Researcher: The target is a putative phage-associated protein from Cutibacterium, possibly a single domain of it. Its sequence is MTTAYEIASYIRSRHEFSGEMQMHKLLYYVQAWSLAWDGAPLFEDRIEAWKNGPVVPSLRHTTVIADEDVRLTDQQKANIDAVLVHYADNSGTALGELSHGERPWQEARGDCAPGESCSAPITHDSMRRTYSAQSTAGVGPRRVAIPSGRQVADMDDVLSGCAAATKRWERALTLLAQ

The starting design, a 76-residue minibinder, is MEEEELIDKIFEFVKKYAEKIKKKLKKKGKKFSEKILEKLLDMAFDLQKEARKKGYNLSYDEVYKKVKDELLKIFK

Predicted complex (target, then binder):
Amino acid sequence: MTTAYEIASYIRSRHEFSGEMQMHKLLYYVQAWSLAWDGAPLFEDRIEAWKNGPVVPSLRHTTVIADEDVRLTDQQKANIDAVLVHYADNSGTALGELSHGERPWQEARGDCAPGESCSAPITHDSMRRTYSAQSTAGVGPRRVAIPSGRQVADMDDVLSGCAAATKRWERALTLLAQ
Amino acid sequence: MEEEELIDKIFEFVKKYAEKIKKKLKKKGKKFSEKILEKLLDMAFDLQKEARKKGYNLSYDEVYKKVKDELLKIFK
Repeated sequence: MTTAYEIASYIRSRHEFSGEMQMHKLLYYVQAWSLAWDGAPLFEDRIEAWKNGPVVPSLRHTTVIADEDVRLTDQQKANIDAVLVHYADNSGTALGELSHGERPWQEARGDCAPGESCSAPITHDSMRRTYSAQSTAGVGPRRVAIPSGRQVADMDDVLSGCAAATKRWERALTLLAQ
Repeated sequence: MEEEELIDKIFEFVKKYAEKIKKKLKKKGKKFSEKILEKLLDMAFDLQKEARKKGYNLSYDEVYKKVKDELLKIFK
């Protein structure tokens, strides 16, 4: 997994930011759509629900040097390009306003007073759900699948892994019905 | 396709717990909530992550659509 700086430097090699605010919002949407398409975050840094939209605090006041030589798969590069095609013509302010109307920012802000500084993280689960729903509704960027040469495991091996993972959920789901 | 078969199998794991939750809600006179739906969807995504580790590149939005539609049928 890469850092937000590495992803920002890759994006800058493809797109000139129209200010720091746009950089943070584009990083947010790149992460959001990685979660919606691939189920995994693209970078490890947390994203917080600030007043003017999602922010990656680790990159505040950071000069980002363009670098296209970041360790990314062809699919991850295609995902970033698709996100840029969809969002990058918007200003940082416009993207911040867009995020205010979407559940991940709203859910993270839930306990923060209007105008209050907020360090609440925007969760990966909330982003995954929200942008998967947008994708099925035909809203947002369109993923271009890049063929993989990787061999896949037998279905039985996959299902064994699923069965093992199911144990993580047993207690949580049982408590939900209470 | 193998992808659709895997999505159905992932739903089978989730369905087991959805049915248990449905029975418990009925006993307690409680109604299905969006929070329960969201957690069952989160489970489906976690199982899909296991498939991805094994080389299956499933589209998460397709898993979301299939699992959500089937869960809504269970909970009516």

What is the site like?

Modeller: It is mostly helical. Target Met155, Val158, Trp169 and Leu173 offer nonpolar surface, Arg103, Arg128, Arg129 and Arg168 offer positive charge, and Trp37 to Gly39 lie opposite the binder's second and third helices. All structures and binding changes here are computed, and none is confirmed by measurement. Each trial changes the binder and is compared with the parent, the best design so far.

Researcher: What does Glu38→Pro/Glu50→Gln/Tyr64→Val do?

Modeller: It ranks worse, with no reliable pose. The second-helix glutamates give up salt bridges to target Arg103, Arg129 and Arg168, and third-helix Tyr64 its ring against Ser132 and Ala133. Proline may also distort the helix.

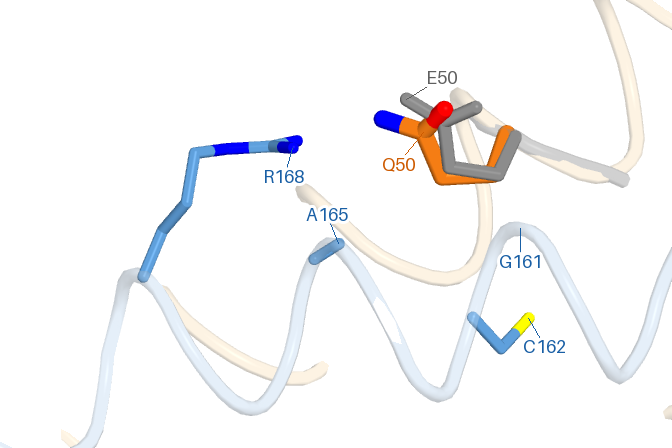
Glu50→Gln near target Ala165 and Arg168, with the old side chain gray, the new orange and the target blue. Here and below, any dashes link polar atoms that lie close in one sampled model; the discussion ignores those that don't recur across predictions.

Researcher: And Lys24→Gln/Met43→Phe/Tyr56→Phe?

Modeller: That scores above the parent and replaces it. First-helix Gln24 still touches target Ala177. Second-helix Phe43 keeps methionine's partners, Thr166, Trp169 and Leu173, perhaps fitting them better as a rigid ring. In the loop, Phe56 loses a hydrogen bond to target Ala153 but stays against Met155 and Val158.

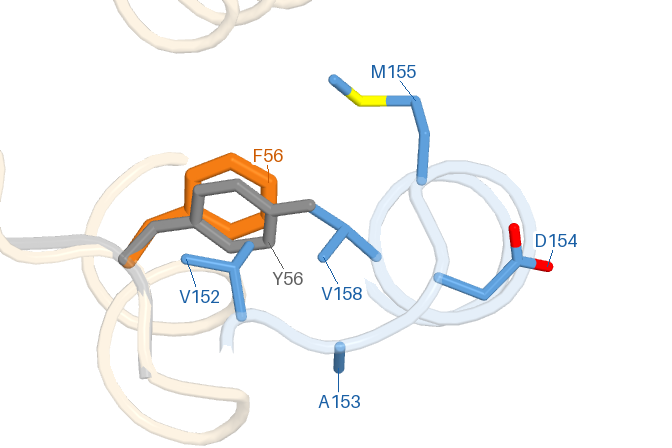
Tyr56→Phe beside target Ala153, Met155 and Val158.

Researcher: What about Leu47→Phe/Arg52→Glu, in the second helix?

Modeller: It ranks far worse, and its placement is uncertain. Leucine rested on target Cys162, where a ring may not fit. Arginine paired with target Asp38, which glutamate would probably repel.

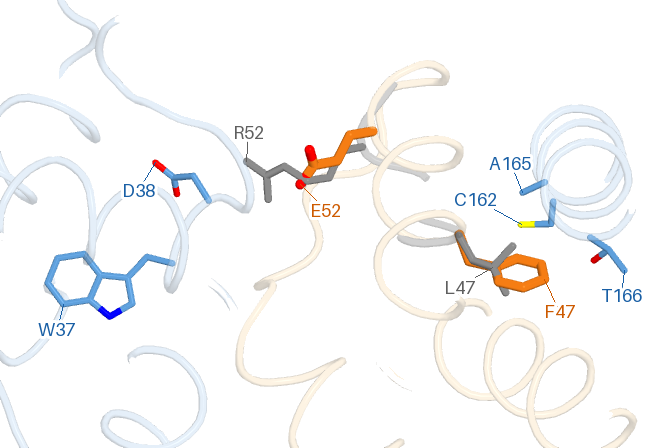
Leu47→Phe and Arg52→Glu near target Cys162 and Asp38.

Researcher: How does Ile36→Val/Phe43→Asp/Ser59→Asp fare?

Modeller: A large predicted loss, with no dependable pose. Binder Ile36 and Ser59 only grazed the target, so the likelier cause is a charge replacing the ring against target Trp169 and Leu173.

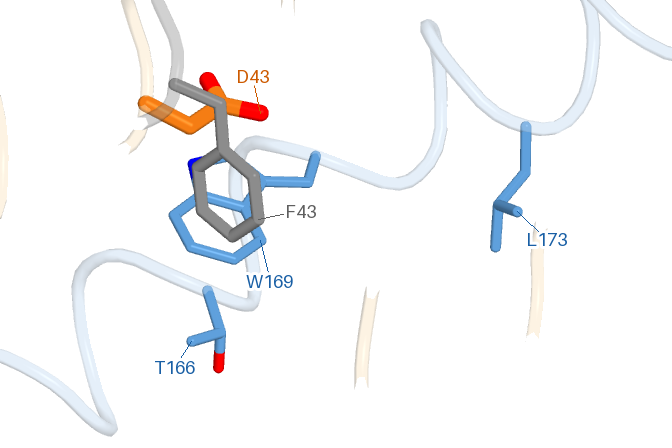
Phe43→Asp beside target Thr166, Trp169 and Leu173.

Researcher: And Leu40→Ile/Phe56→His?

Modeller: It scores far below the parent and cannot be placed reliably. Second-helix Leu40 hardly reached target Leu173, while Phe56 covered Val152, Met155 and Val158. Histidine may be too polar for that patch.

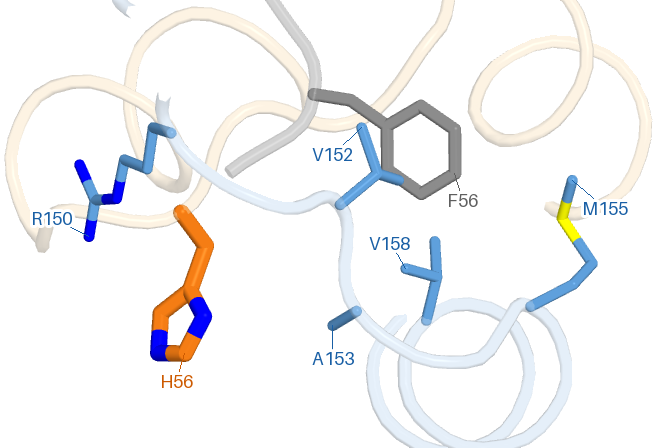
Phe56→His near target Met155 and Val158, with the variant laid onto the earlier pose.

Researcher: What happens with Phe45→Tyr/Lys54→Arg, in the second helix?

Modeller: It is predicted to bind far more tightly and becomes the parent. Tyr45 keeps phenylalanine's contact with target Arg128 and adds a hydrogen bond to Gly39's backbone. Lysine only lay against target Val158, whereas Arg54 also grips Asp157 by a salt bridge and a backbone hydrogen bond. Binder Asp42 gains a bridge to target Arg128. Either change, or both, could be responsible.

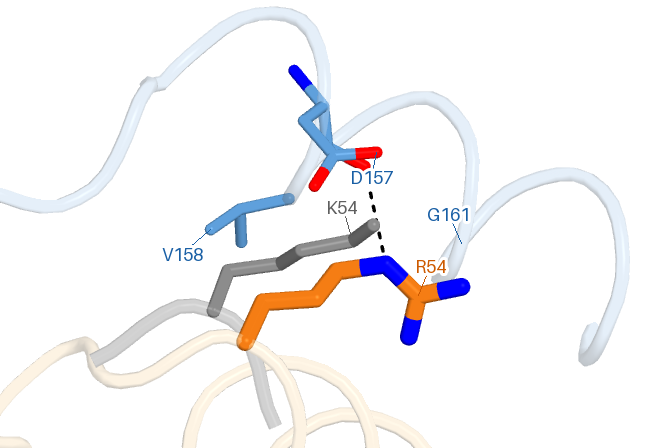
Lys54→Arg near target Asp157 and Val158, with the old binder laid onto the new pose.

Researcher: And Tyr17→His/Lys30→Glu/Arg52→Lys?

Modeller: The predicted effect is negative. First-helix His17 still meets target Leu173, but loop residue 30 loses its hydrogen bond to Gln178. Lys52 bonds to target Asp38's backbone, whereas arginine's broader head also reached Gly39's.

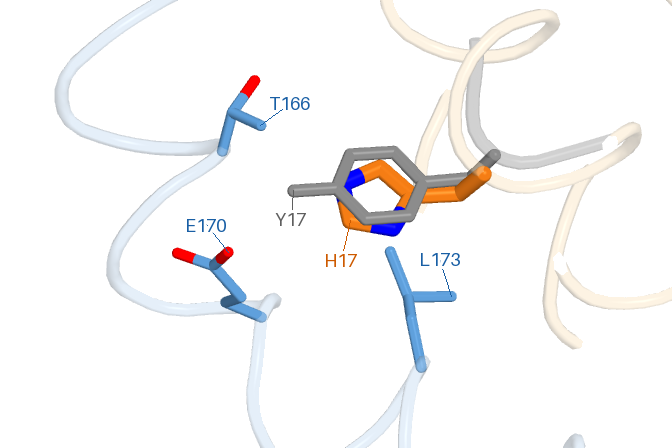
Tyr17→His beside target Thr166, Glu170 and Leu173.

Researcher: What of Tyr17→Thr/Arg52→Ala/Asp61→Ser?

Modeller: It ranks far worse. Thr17 shifts from target Leu173 to Glu170, and Ala52 loses arginine's backbone bonds. Third-helix Ser61 holds target Ala36 but lets go of Trp37, Ser135 and Arg143. These side chains seem too short.

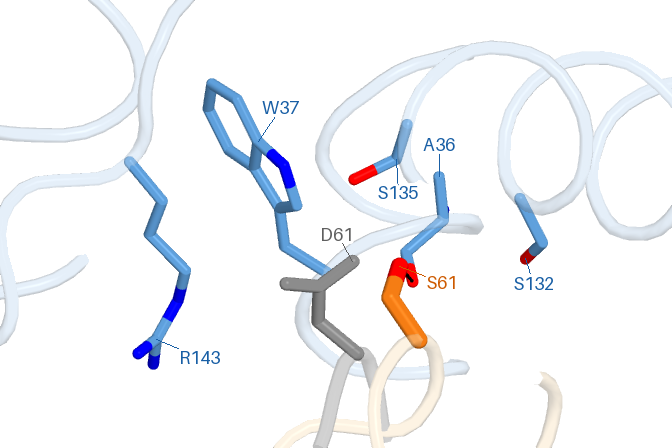
Asp61→Ser near target Ala36, Trp37, Ser135 and Arg143.

Researcher: And Glu2→Asp/Arg54→Trp?

Modeller: Predicted binding is much weaker. Glu2, near the binder's tip, only brushed target Gln151. Trp54 lies against target Ala153, Asp157 and Val158 but cannot form the salt bridge, suggesting that bulk is no substitute for charge.

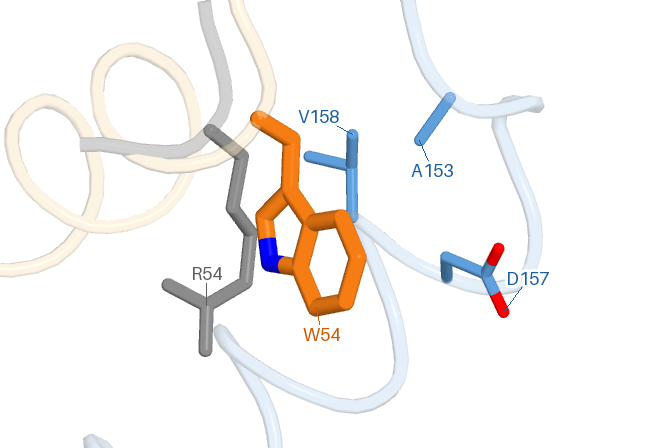
Arg54→Trp near target Asp157 and Val158, with the old binder laid onto the new pose.

Researcher: How about Leu6→Phe/Lys30→Leu/Phe43→Arg?

Modeller: It scores far below the parent, with no trustworthy pose. First-helix Leu6 fitted against target Met155 and Val158, where a ring might crowd. Leucine lacks Lys30's hydrogen-bonding tip, and Arg43 would bring charge to target Trp169 and Leu173.

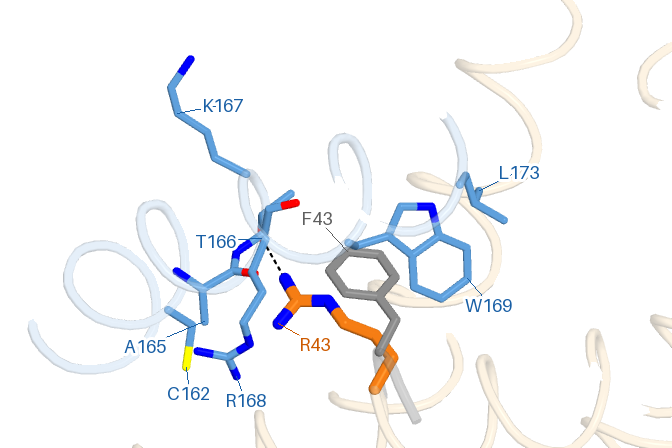
Phe43→Arg beside target Thr166, Trp169 and Leu173.

Researcher: And Met1→Ser/Leu6→Glu/Lys30→Glu?

Modeller: The predicted loss is large and the pose unresolved. Binder Met1 and Leu6 both covered target Met155, which polar replacements probably suit poorly. Glu30 cannot donate lysine's hydrogen bond to target Gln178.

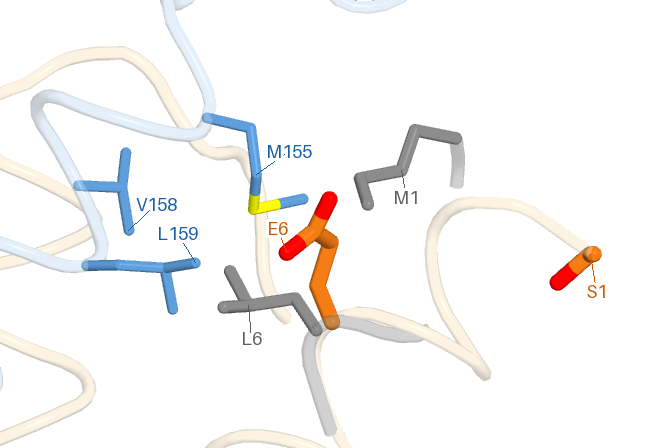
Leu6→Glu and Met1→Ser near target Met155 and Val158, with the variant laid onto the earlier pose.

Researcher: What does Tyr17→Leu/Lys28→Leu/Asp61→Trp give?

Modeller: It ranks far worse. Leu17 adds target Trp169 and Glu170, first-helix Leu28 settles on Gln178, and Trp61 trades Ala36 and Arg143 for Thr136. Binder Glu38 loses its bridge to target Arg103, but the contacts do not clearly explain such a drop.

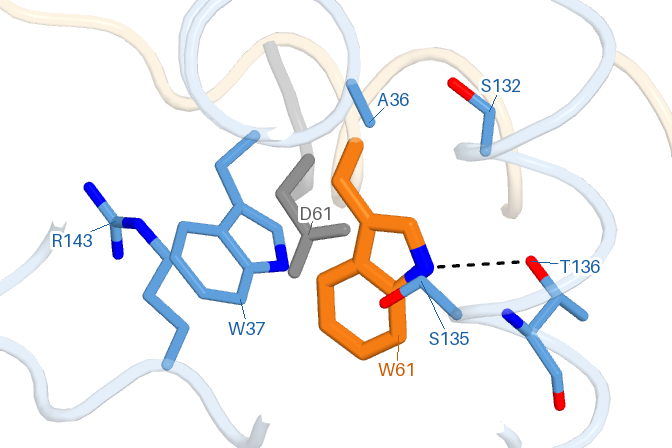
Asp61→Trp near target Trp37, Ser135, Thr136 and Arg143.

Researcher: And Lys28→Asp/Lys39→Val/Ser59→Tyr?

Modeller: It scores about level, so the parent stays. Asp28 loses a marginal contact, and second-helix Val39 keeps target Leu176 but not Trp169. In the loop, Tyr59 trades serine's bond to target Trp37 for contacts with Gln75 and Arg143. Gains and losses may cancel.

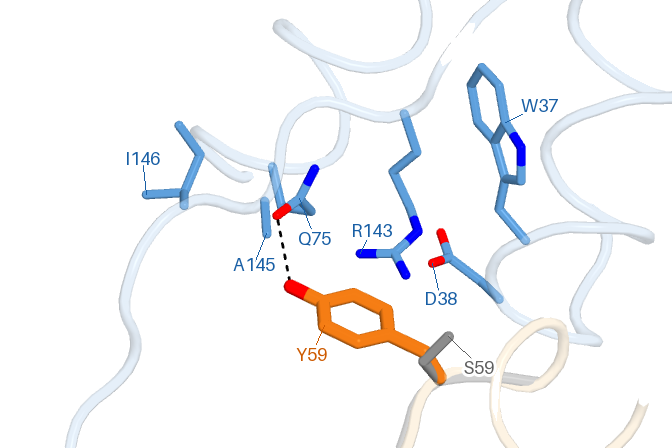
Ser59→Tyr near target Trp37, Gln75 and Arg143.

Researcher: What about Lys30→Leu/Asp46→Gln/Ala51→Glu?

Modeller: The predicted effect is strongly negative, and no clear pose emerges. Second-helix Asp46 paired with target Arg168 and hydrogen-bonded to Trp169, and neutral glutamine cannot keep that salt bridge. Lys30's bonding tip also goes, and Glu51 would put charge near target Val158.

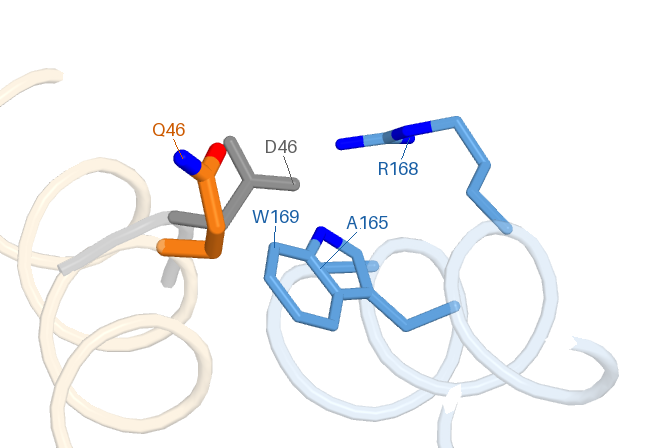
Asp46→Gln beside target Arg168 and Trp169.

Researcher: And Glu3→Pro/Arg54→Lys/Phe56→Ile?

Modeller: It is predicted to bind far more weakly. First-helix Pro3 loses only a glancing contact. Lys54 touches target Asp157 without arginine's salt bridge or hydrogen bond, so charge alone seems insufficient. Ile56 keeps only target Ala153, losing Gln151, Met155 and Val158.

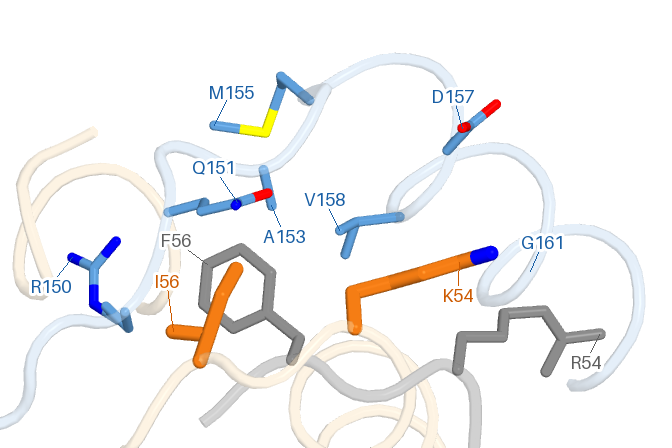
Arg54→Lys and Phe56→Ile near target Met155, Asp157 and Val158.

Researcher: How does Asp42→Glu/Asn57→Tyr do?

Modeller: It scores far below the parent. Second-helix Glu42 stays on target Trp169 but loses the bridges to Arg128 and Arg129, perhaps because its longer side chain misplaces the charge. In the loop, Tyr57 loses asparagine's hydrogen bonds to target Ser148 and Gln151.

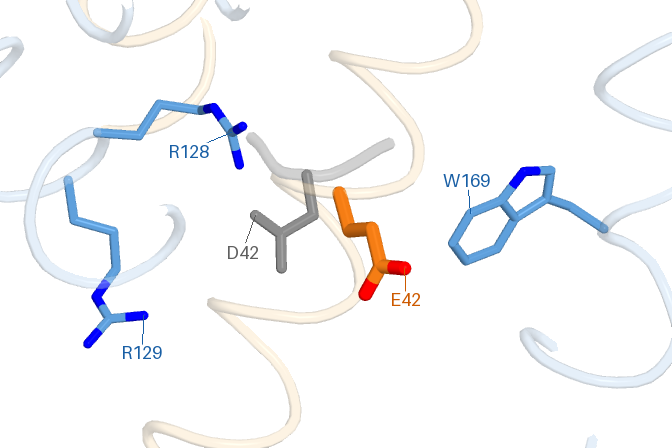
Asp42→Glu beside target Arg128, Arg129 and Trp169.

Researcher: And Phe43→Met/Arg54→Asn?

Modeller: A large predicted loss. Met43 keeps target Thr166 and Trp169 but misses Leu173 here. Short, neutral Asn54 meets target Ala153 and Val158 but gives up Asp157.

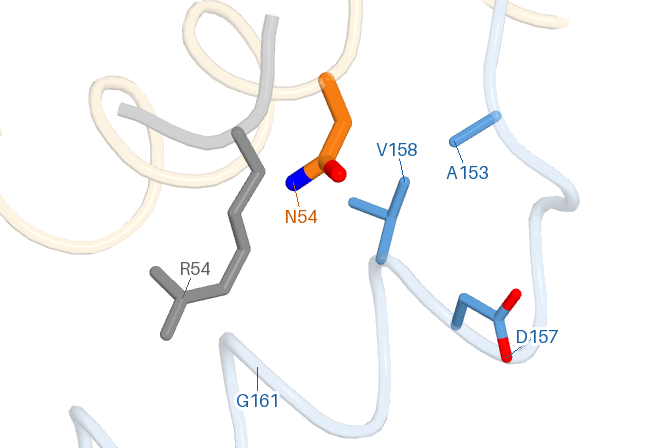
Arg54→Asn near target Ala153, Asp157 and Val158.

Researcher: Which design is best overall?

Modeller: The one carrying Lys24→Gln/Met43→Phe/Phe45→Tyr/Lys54→Arg/Tyr56→Phe. It ranks far better than the start, with a confidently predicted interface. Its sequence is MEEEELIDKIFEFVKKYAEKIKKQLKKKGKKFSEKILEKLLDFAYDLQKEARKRGFNLSYDEVYKKVKDELLKIFK

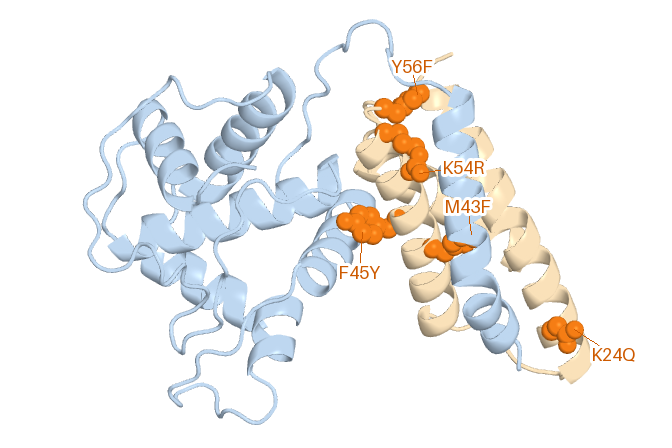
The final complex, target pale blue and binder pale orange, with side chains that differ from the start as orange spheres.

Researcher: So what does this target want?

Modeller: Changes always came in groups, so each position's role is inferred. The predictions favor nonpolar cover: binder Phe43 against target Trp169 and Leu173, and Leu6 and Phe56 against Met155 and Val158. They favor well-placed charges, with binder Asp42 at target Arg128 and Arg129, Asp46 and Glu50 at Arg168, and Arg54 at Asp157. They also favor hydrogen bonds from binder Tyr45, Arg52 and Asp61 to the target backbone from Ala36 to Gly39.

They disfavor charged or polar groups on the nonpolar patches, and removing those salt bridges. Even swaps that keep the charge, glutamate at binder position 42 or lysine at 52 or 54, lose bonds in the models, so reach and shape appear to matter too.